Shaping a nanobody against ADP-ribosylation factor

The starting design is a 126-residue nanobody that sits against a short helix of its target, ADP-ribosylation factor, a small GTPase involved in membrane traffic. Every structure here is a computer model, and every binding outcome is a prediction drawn from such models.

Target sequence: MGLALTKIWRNLFGKKDMRILMVGLDAAGKTTILYKLKLGEVVTTIPTIGFNVETVEYKNISFTVWDVGGQDKIRPLWRHYYSNTDGLIFVVDSNDRERINDARDELARMLSEDELRDAALLVFANKQDLPNAMSATDVTEKLQLSNIRNRHWYIQSTCATSGDGLYEGLDWLSRTLASKSSS

Starting nanobody: QVQLQESGGGLVAAGGSLRLSCAASGNTFNIDVMGWYRQAPGKERELVASISSSGSTYYADSVKGRFTISRDNAKNTVYLAMASLKPEDTAVYYCAALEPRYVGGRIYPGGMKLYWGQGTQVTVSS

Computed backbone of the complex, before any changes:
């Protein structure tokens, strides 16, 4: 997992700066994904202290964690940090039926932002290791992804703790961003 | 600890203008985005305009073309010039300052802090 993810990262961003934003509701697994991605980079090319950004000539993923109470007032200000975002990774807890509609509403708000209009969308339907998790098909329906127009999107089932699905999702994103940058 | 002090509110006739100011003091070194929110009676506090330390701006649709946000980084002060005011602009206006969270040189939005001023009343009479 680490070496394969690092290889994708290097191939995708070898010559061109790319900005990728990872978002989702709290507890969806974003921190675990970050840990998996950073460990892969640290093993191959960069010093291990604090995930030093100055040593990455390649882009890192920006991560957003929503605190429902406080985040409502902060979230509109995040647009100042979204400029020139090439890819958006939306992480959803596939087992959290209580908040899947909140996740849908959050995703819709983000896709409506002018700063994100051209970003490719990768959805990680995370926590697929849980026995009652919604399938990727169920998540697609609940998030209303089939209604998306004029945007490249893809959904990938993942288990962030094992790393399952991360390579496949990032492979799709890297190919999609490479094809867009050629124009 | 960051402290925000608003000024410039008041009563103005419809079509009139006001200029709000907000000075930040305290540990301001990490403040990046500053902005103005407003809260009308019985409504949620909503973002009106915001500006980054680099000068990038955002405006709510309801105020585009009428309001202008600006900033003096040396004074840690943000301004809101409000023109063509309407009765629906009546609200308490709050200054806000956002302290970003960086992890490894990247923005970490989940750890950001938002500081609030005490608010200043703007009343637009018809």
């Amino acid at each position: 997992m680490g070496l394969a993810l690092t290889k994708i990262w290097r191939n995708l961003f070898g010559k061109k700066d790319m900005r990728i934003l990872m978002v989702g509701l709290d507890a969806a697994g974003k921190t675990t994904i970050l840990y998996k991605l950073k460990l892969g980079e640290v093993v191959t090319t960069i010093p291990t202290i604090g995930f030093n950004v100055e040593t990455v000539e390649y882009k890192n993923i920006s991560f957003t964690v929503w605190d429902v109470g406080g985040q409502d007032k902060i979230r509109p200000l995040w647009r100042h940090y979204y400029s020139n975002t090439d890819g958006l990774i939306f992480v959803v807890d596939s087992n959290d039926r209580e908040r899947i509609n909140d996740a849908r509403d959050e995703l819709a708000r983000m896709l409506s932002e002018d700063e994100l209009r051209d970003a490719a969308l990768l959805v990680f339907a995370n926590k697929q290791d849980l026995p009652n998790a919604m399938s990727a098909t169920d998540v697609t329906e609940k998030l209303q992804l089939s209604n998306i127009r004029n945007r490249h999107w893809y959904i990938q089932s993942t288990c962030a703790t094992s790393g399952d699905g991360l390579y496949e999702g990032l492979d799709w994103l890297s190919r999609t961003l490479a094809s867009k940058s050629s124009s | 600890q960051v402290q925000l002090q608003e000024s410039g509110g008041g009563l103005v006739a419809a079509g009139g203008s006001l200029r709000l100011s907000c000075a930040a003091s305290g540990n301001t070194f990490n403040i990046d985005v500053m902005g103005w929110y407003r809260q009308a009676p019985g409504k949620e506090r909503e973002l009106v305009a915001s500006i980054s330390s680099s000068g990038s701006t955002y405006y709510a649709d309801s105020v585009k073309g009428r309001f202008t946000i600006s900033r003096d980084n040396a004074k840690n002060t943000v301004y809101l010039a409000m023109a063509s005011l309407k009765p629906e602009d009546t609200a308490v206006y709050y200054c806000a300052a956002l302290e970003p969270r960086y992890v490894g040189g990247r923005i970490y939005p989940g750890g950001m802090k938002l500081y609030w001023g005490q608010g200043t009343q703007v009343t637009v009479s018809s």

Numbering runs sequentially along each chain, not by an antibody scheme. The target helix spans P76 to Y81. In the binder's CDR1, V33 rests against its L77, H80 and Y81, and D32 hydrogen-bonds to Y81. From CDR2, S50 hydrogen-bonds to H80 and Y58 lies against R79. Binder L98 and M112, in CDR3, cover target I74 and Y81, while framework E44 forms a salt bridge with target K73. Each design is compared with the parent, the best design so far.

What does P109->F, in CDR3, do to the starting design?

Result: Predicted affinity rises. The proline touches target T64 and W78, whereas phenylalanine reaches V53, W66, W78 and Y81, a greasy, largely aromatic patch that plausibly suits a flat ring. Binder R106 also picks up target T55. This design becomes the parent.

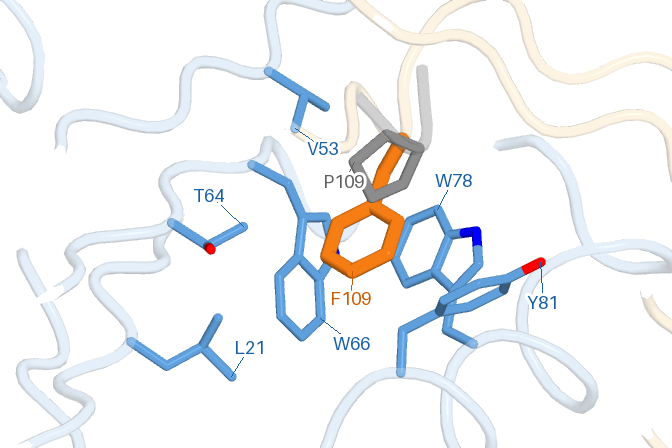
P109->F near target V53, W66, W78 and Y81, with the old side chain in gray, the new one in orange and target residues in blue. Here and below, any dashes link polar atoms that lie close in one sampled model; the discussion ignores those that don't recur across predictions.

And with a larger ring there, F109->W?

Result: Predicted binding is reduced. The complex can no longer be modeled reliably, so there are no new contacts to inspect. Tryptophan may be too bulky for the space phenylalanine fills. F109 stays.

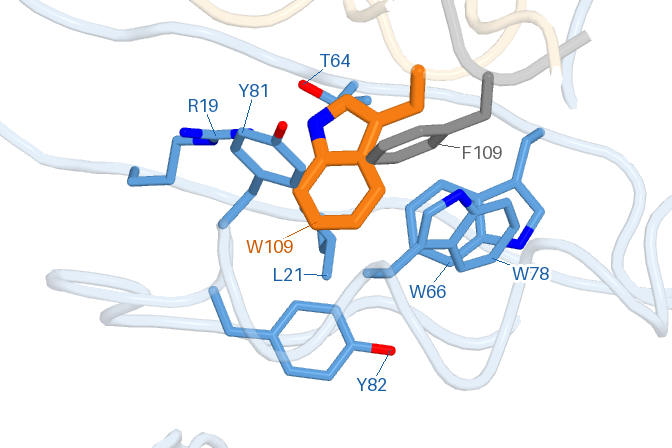
F109->W with target L21, T64, W66, W78, Y81 and Y82.

How do P100->F and R106->D fare together in CDR3?

Result: The predicted effect is positive. Where proline only grazes target Y81, F100 lies against T64, W66 and Y81. D106 gives up the arginine's contact with target T55 and salt bridge to E57, finding no stable partner. The binder repositions: its F109 leaves W66 and W78, while its M112 gains W78. The new ring is the likelier contributor, though neither mutation is tested alone. Both carry forward.

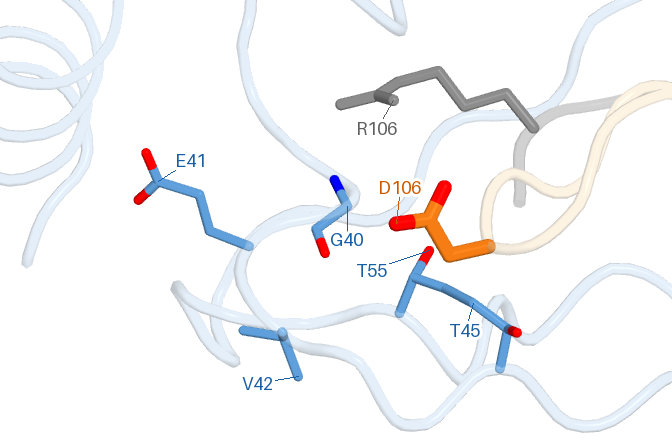
R106->D with target E41, V42, T45 and T55.

What follows from S50->Q and S56->Q in CDR2, with F100->I and K113->M in CDR3?

Result: Predicted affinity falls sharply, and no dependable placement emerges. In the parent, both serines hydrogen-bond to target H80, F100 covers the aromatic patch, and K113 has no lasting contact. Longer glutamines may crowd H80, and isoleucine lacks the ring's broad face, but the causes cannot be separated. The parent stands.

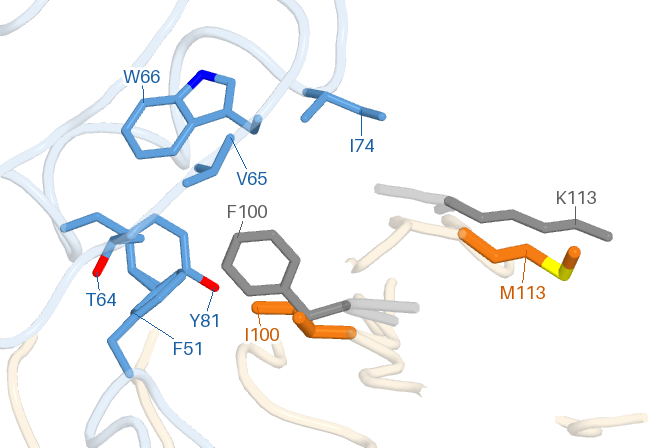
F100->I and K113->M with target T64, W66, I74 and Y81.

What if the original proline returns, through F109->P?

Result: Predicted binding is essentially unchanged. In this parent F109 only brushes target T31 and V65, and proline makes no stable contact. Binder S56 loses its hydrogen bond to H80 as the pose adjusts. The ring at 109 seems dispensable once F100 occupies the aromatic patch. The parent is kept.

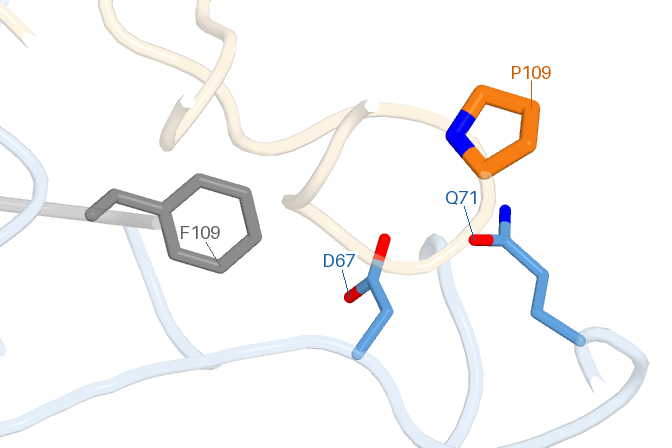
F109->P with target D67 and Q71.

Where do D32->G, S52->N, L98->V and Y102->H, spread across the CDRs, take the design?

Result: The set is predicted to be tolerated, with no clear gain. Glycine forfeits the hydrogen bond to target Y81, and the shorter V98 keeps I74 but loses L77. N52 makes only glancing contacts, and position 102 stays unengaged. In the shifted pose binder S53 hydrogen-bonds to target E54 and F100 touches it, perhaps offsetting the losses. None of these mutations is retained.

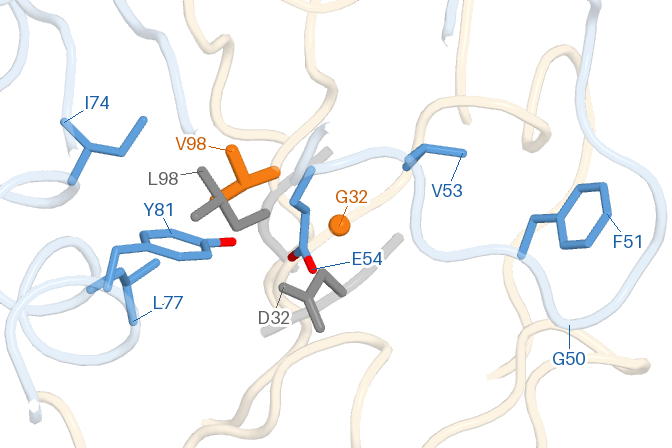
L98->V and D32->G with target V53, E54, I74, L77 and Y81.

What happens when S52->D, in CDR2, accompanies F109->P?

Result: Predicted binding is improved. Serine merely skims target H80, but D52 presses against it and forms a hydrogen bond, a natural pairing of carboxylate and histidine. P109 again has no stable partner. Binder S56 loses its bond to H80, while Y58 gains contact there and Y102 reaches target T31 and V65. Since F109->P alone is neutral in the same parent, the aspartate probably supplies the gain. Both mutations enter the parent.

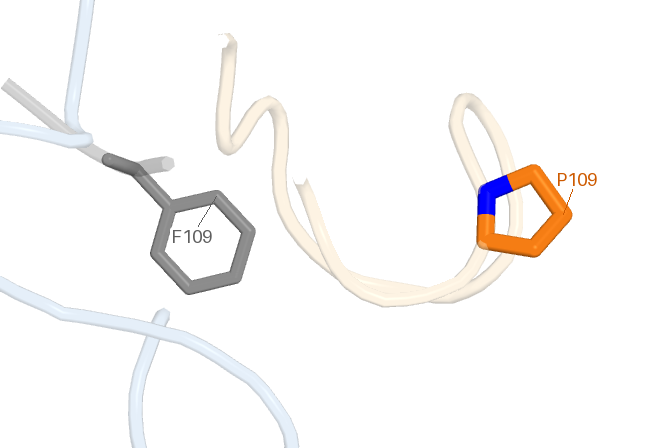
F109->P, with no target residue near enough to be drawn.

How about S56->D and Y58->W in CDR2, plus Y102->H and G104->S in CDR3?

Result: This combination is expected to hurt. W58 still lies against target R79 but loses the tyrosine's hydrogen bond to that backbone and its contact with H80. H102 gives up hydrogen bonds to target T31 and D67, along with contact with V65 and W66. Positions 56 and 104 contribute little before or after, and binder D52 loses its bond to H80. The lost polar contacts may explain the decline. The parent remains.

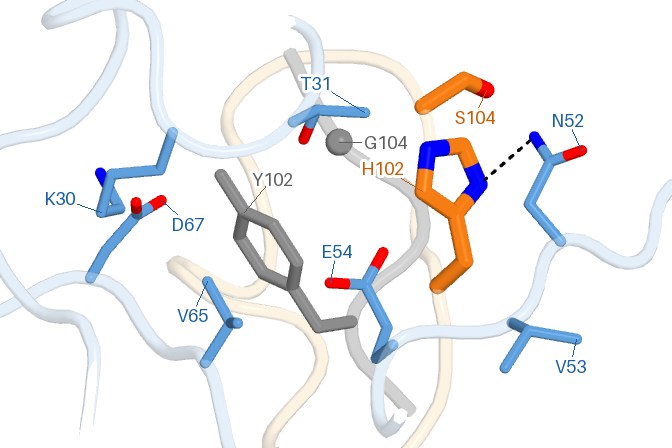
Y102->H and G104->S with target T31, E54, V65 and D67.

What do F100->D and G104->H do in CDR3?

Result: The pair is predicted to be severely damaging. F100 spans target T64, V65, W66 and Y81, but aspartate retains only Y81, and H104 finds no stable contact. Binder Y102 also comes away from T31, V65 and W66. A small charged group is probably a poor cover for this hydrophobic surface, although H104 may share the blame. Neither is adopted.

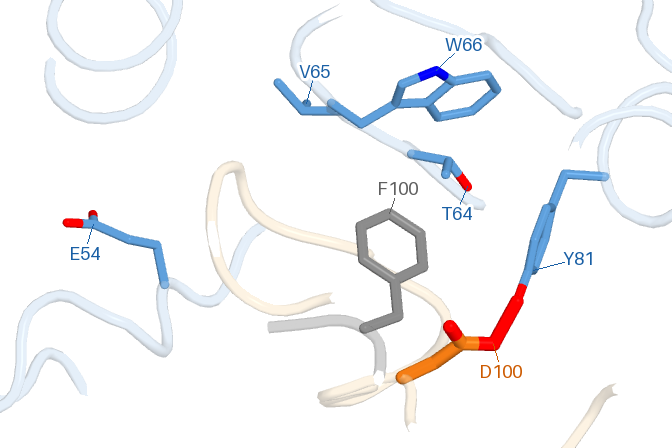
F100->D with target T64, V65, W66 and Y81.

What comes of V33->I in CDR1, I51->L in CDR2, and Y102->R and I107->H in CDR3?

Result: The combination is predicted to be advantageous. I33 keeps the valine's partners, target L77, H80 and Y81, and position 51 stays peripheral. R102 abandons the tyrosine's contacts, yet H107, replacing an unengaged isoleucine, touches target T64 and forms backbone-to-backbone hydrogen bonds with F63 and V65. Binder D106 now bonds to the F63 backbone, and P109 meets V65.

CDR3 thus pairs with the edge of a target strand, which plausibly outweighs the loss at 102. Backbone bonds depend on loop shape and do not require histidine as such, so no single mutation can take the credit. All of them carry forward.

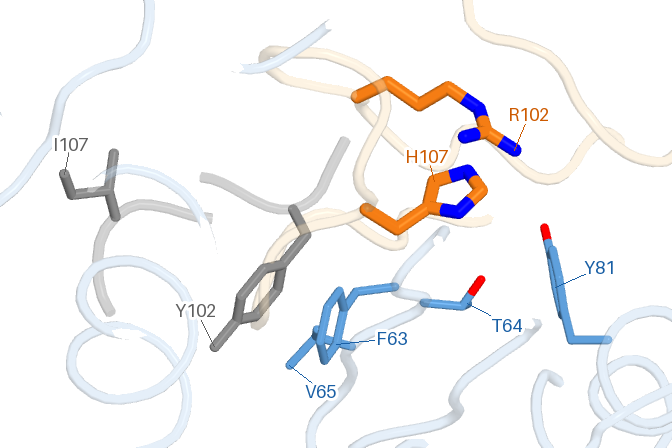
Y102->R and I107->H with target F63, T64, V65 and Y81.

How does the new parent respond to D52->E in CDR2 and G110->I in CDR3?

Result: Predicted affinity drops steeply. The longer E52 touches target H80 without the hydrogen bond. I110 gains V65 and W66, where glycine only grazes D67, but binder D106 and H107 both lose their bonds to target F63. A branched side chain in place of glycine may distort the loop, though E52 could also be responsible. The parent is retained.

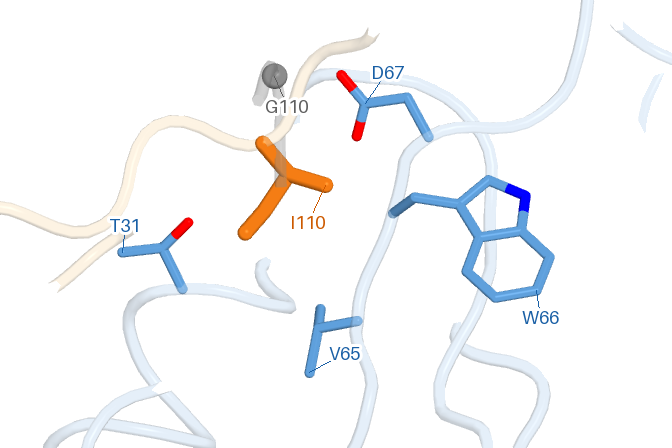
G110->I with target T31, V65, W66 and D67.

What is the effect of D32->N and I33->V in CDR1, with D106->L and Y108->S in CDR3?

Result: The predicted effect is negative. N32 loses the hydrogen bond to target Y81, while V33 keeps the same neighbors. Leucine cannot reproduce D106's salt bridge to target K38 and loses its bond to F63, and serine no longer reaches L34 and Y35 as Y108 does. Binder H107 also slips from F63 and T64. CDR3 appears to lose its hold on both the strand and the K38 helix. The mutations are set aside.

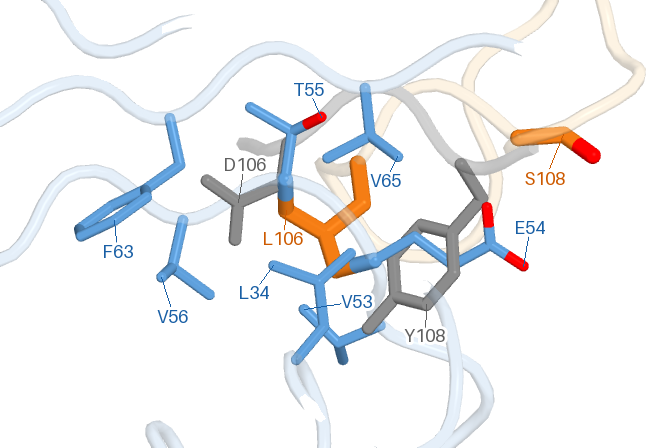
D106->L and Y108->S with target L34, V56, F63 and V65.

What about D32->M in CDR1 and Y58->Q in CDR2?

Result: Predicted binding is greatly reduced. M32 trades the bond to target Y81 for contacts with N52, V53 and E54. Q58 keeps H80 but loses the tyrosine's contact with R79 and hydrogen bond to S83. The binder shifts toward target F51 and N52, with its L98 leaving Y81 and its D106 leaving F63. The new contacts apparently cannot replace the old ones, and the parent stands.

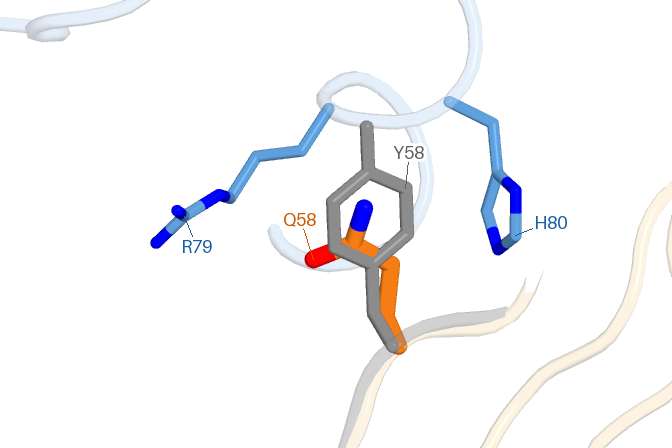
Y58->Q with target R79 and H80.

How do I33->L in CDR1 and Y108->T in CDR3 compare with the parent?

Result: Predicted affinity falls. L33 meets the same target L77, H80 and Y81, whereas T108 loses L34 and Y35 and gains nothing stable. The missing ring is the more visible explanation, though leucine's different shape could matter too. Neither is kept.

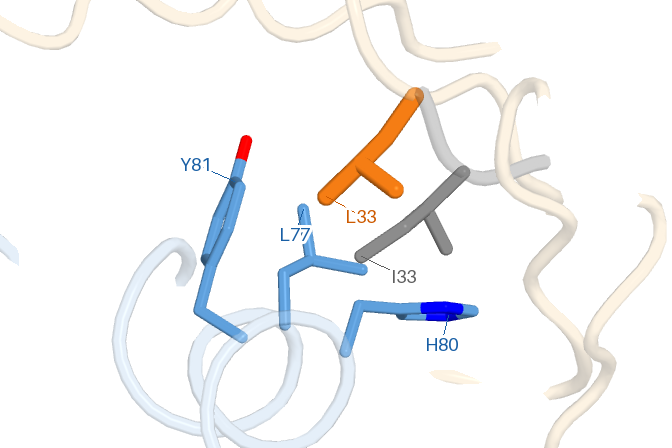
I33->L with target L77, H80 and Y81.

What if D52->E is paired with S56->T, both in CDR2?

Result: These mutations are expected to hurt. T56, like serine, only skims target H80, and E52 again lacks the hydrogen bond to it. Binder D106 and H107 once more lose F63, this time with G110 intact. The repetition suggests that glutamate's extra length disturbs the whole pose. D52 and S56 stay.

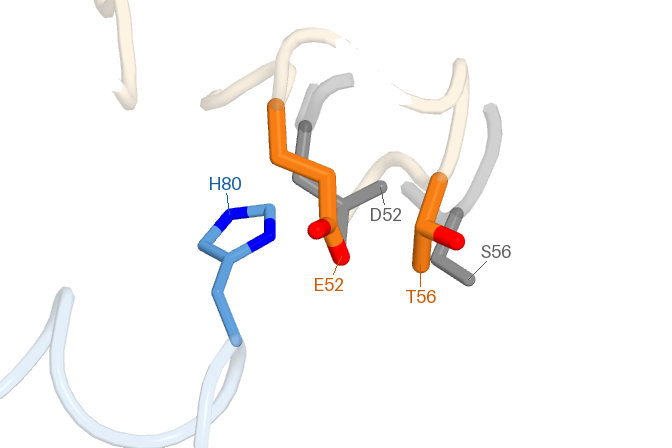
D52->E and S56->T with target H80.

What happens with branched aliphatic side chains in CDR3, F100->V and Y108->I?

Result: Predicted binding is reduced. V100 loses target T64 and W66 and scarcely reaches Y81. I108 loses Y35 and only brushes L34 and V65, and binder L98 also leaves Y81. Hydrophobicity alone seems insufficient without the reach of the rings. The parent is unchanged.

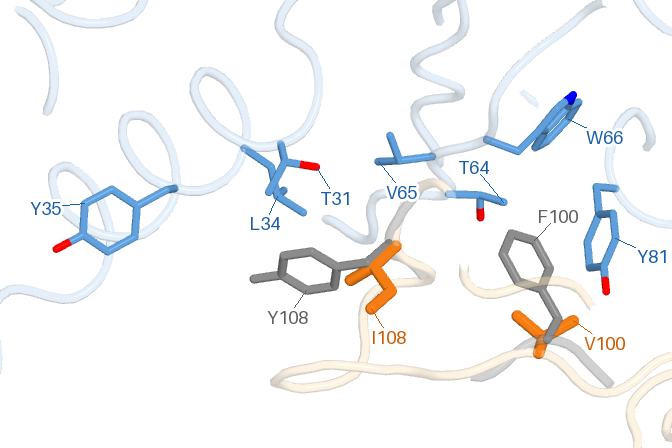
F100->V and Y108->I with target L34, Y35, T64, W66 and Y81.

And what of I33->E in CDR1, with F100->P, R101->K and Y108->L in CDR3?

Result: The predicted effect is strongly negative, and the model cannot place the binder with confidence. R101 has no stable contact to lose, but the other mutations put a charge where I33 meets target L77 and remove both the F100 and Y108 rings. Any of these could contribute. The parent is kept.

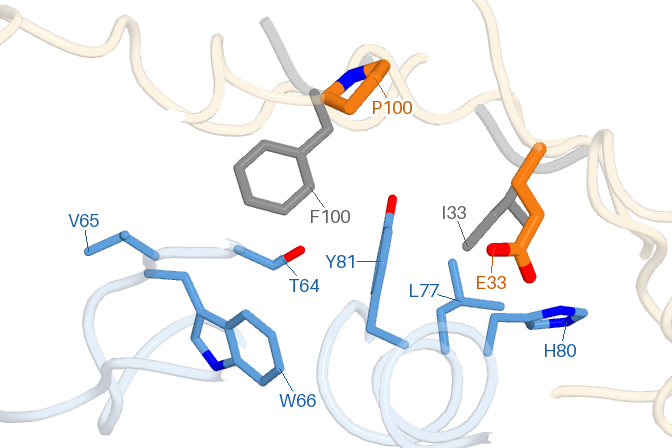
I33->E and F100->P with target T64, W66, L77, H80 and Y81.

The best design overall therefore carries V33->I, I51->L, S52->D, P100->F, Y102->R, R106->D and I107->H, with proline back at 109. Its predicted binding is far better than that of the starting design, and its modeled interface is moderately confident.

Final nanobody: QVQLQESGGGLVAAGGSLRLSCAASGNTFNIDIMGWYRQAPGKERELVASLDSSGSTYYADSVKGRFTISRDNAKNTVYLAMASLKPEDTAVYYCAALEFRRVGGDHYPGGMKLYWGQGTQVTVSS

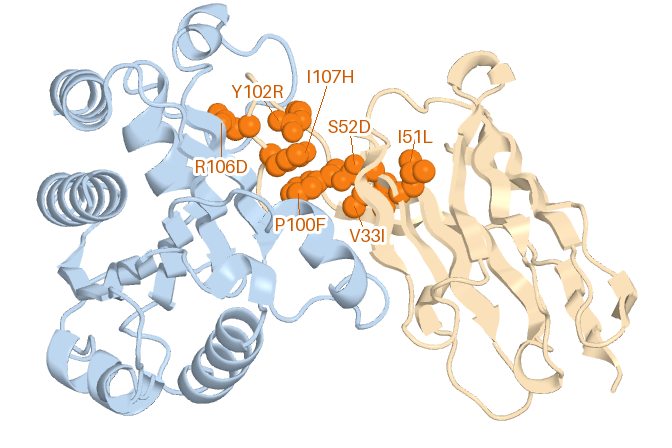
The whole final complex, with the target in pale blue, the binder in pale orange and side chains that differ from the start as orange spheres.

What does this target want from a binder? Around its L77, H80 and Y81, the predictions favor aliphatic side chains at binder positions 33 and 98, short hydrogen-bonding ones at S50 and D52, and Y58 stretching toward target R79 and S83. Binder D32 adds a bond to Y81, although one design loses it without a net cost. Binder M112, L114, W116 and E44 complete the cover around target K73, I74 and W78.

In CDR3, the predictions favor phenylalanine at 100 against target T64, W66 and Y81, and a loop shape that lets H107 pair with the backbone of F63 and V65. Alongside, binder D106 answers target K38 and Y108 covers L34 and Y35.

They disfavor glutamate at 52, smaller or charged replacements for the rings at 100 and 108, and tryptophan at 109. Most of these preferences are inferred from combined mutations, but they share a pattern: new contacts elsewhere do not improve predicted binding when the hold on the H80 helix and the F63 strand loosens.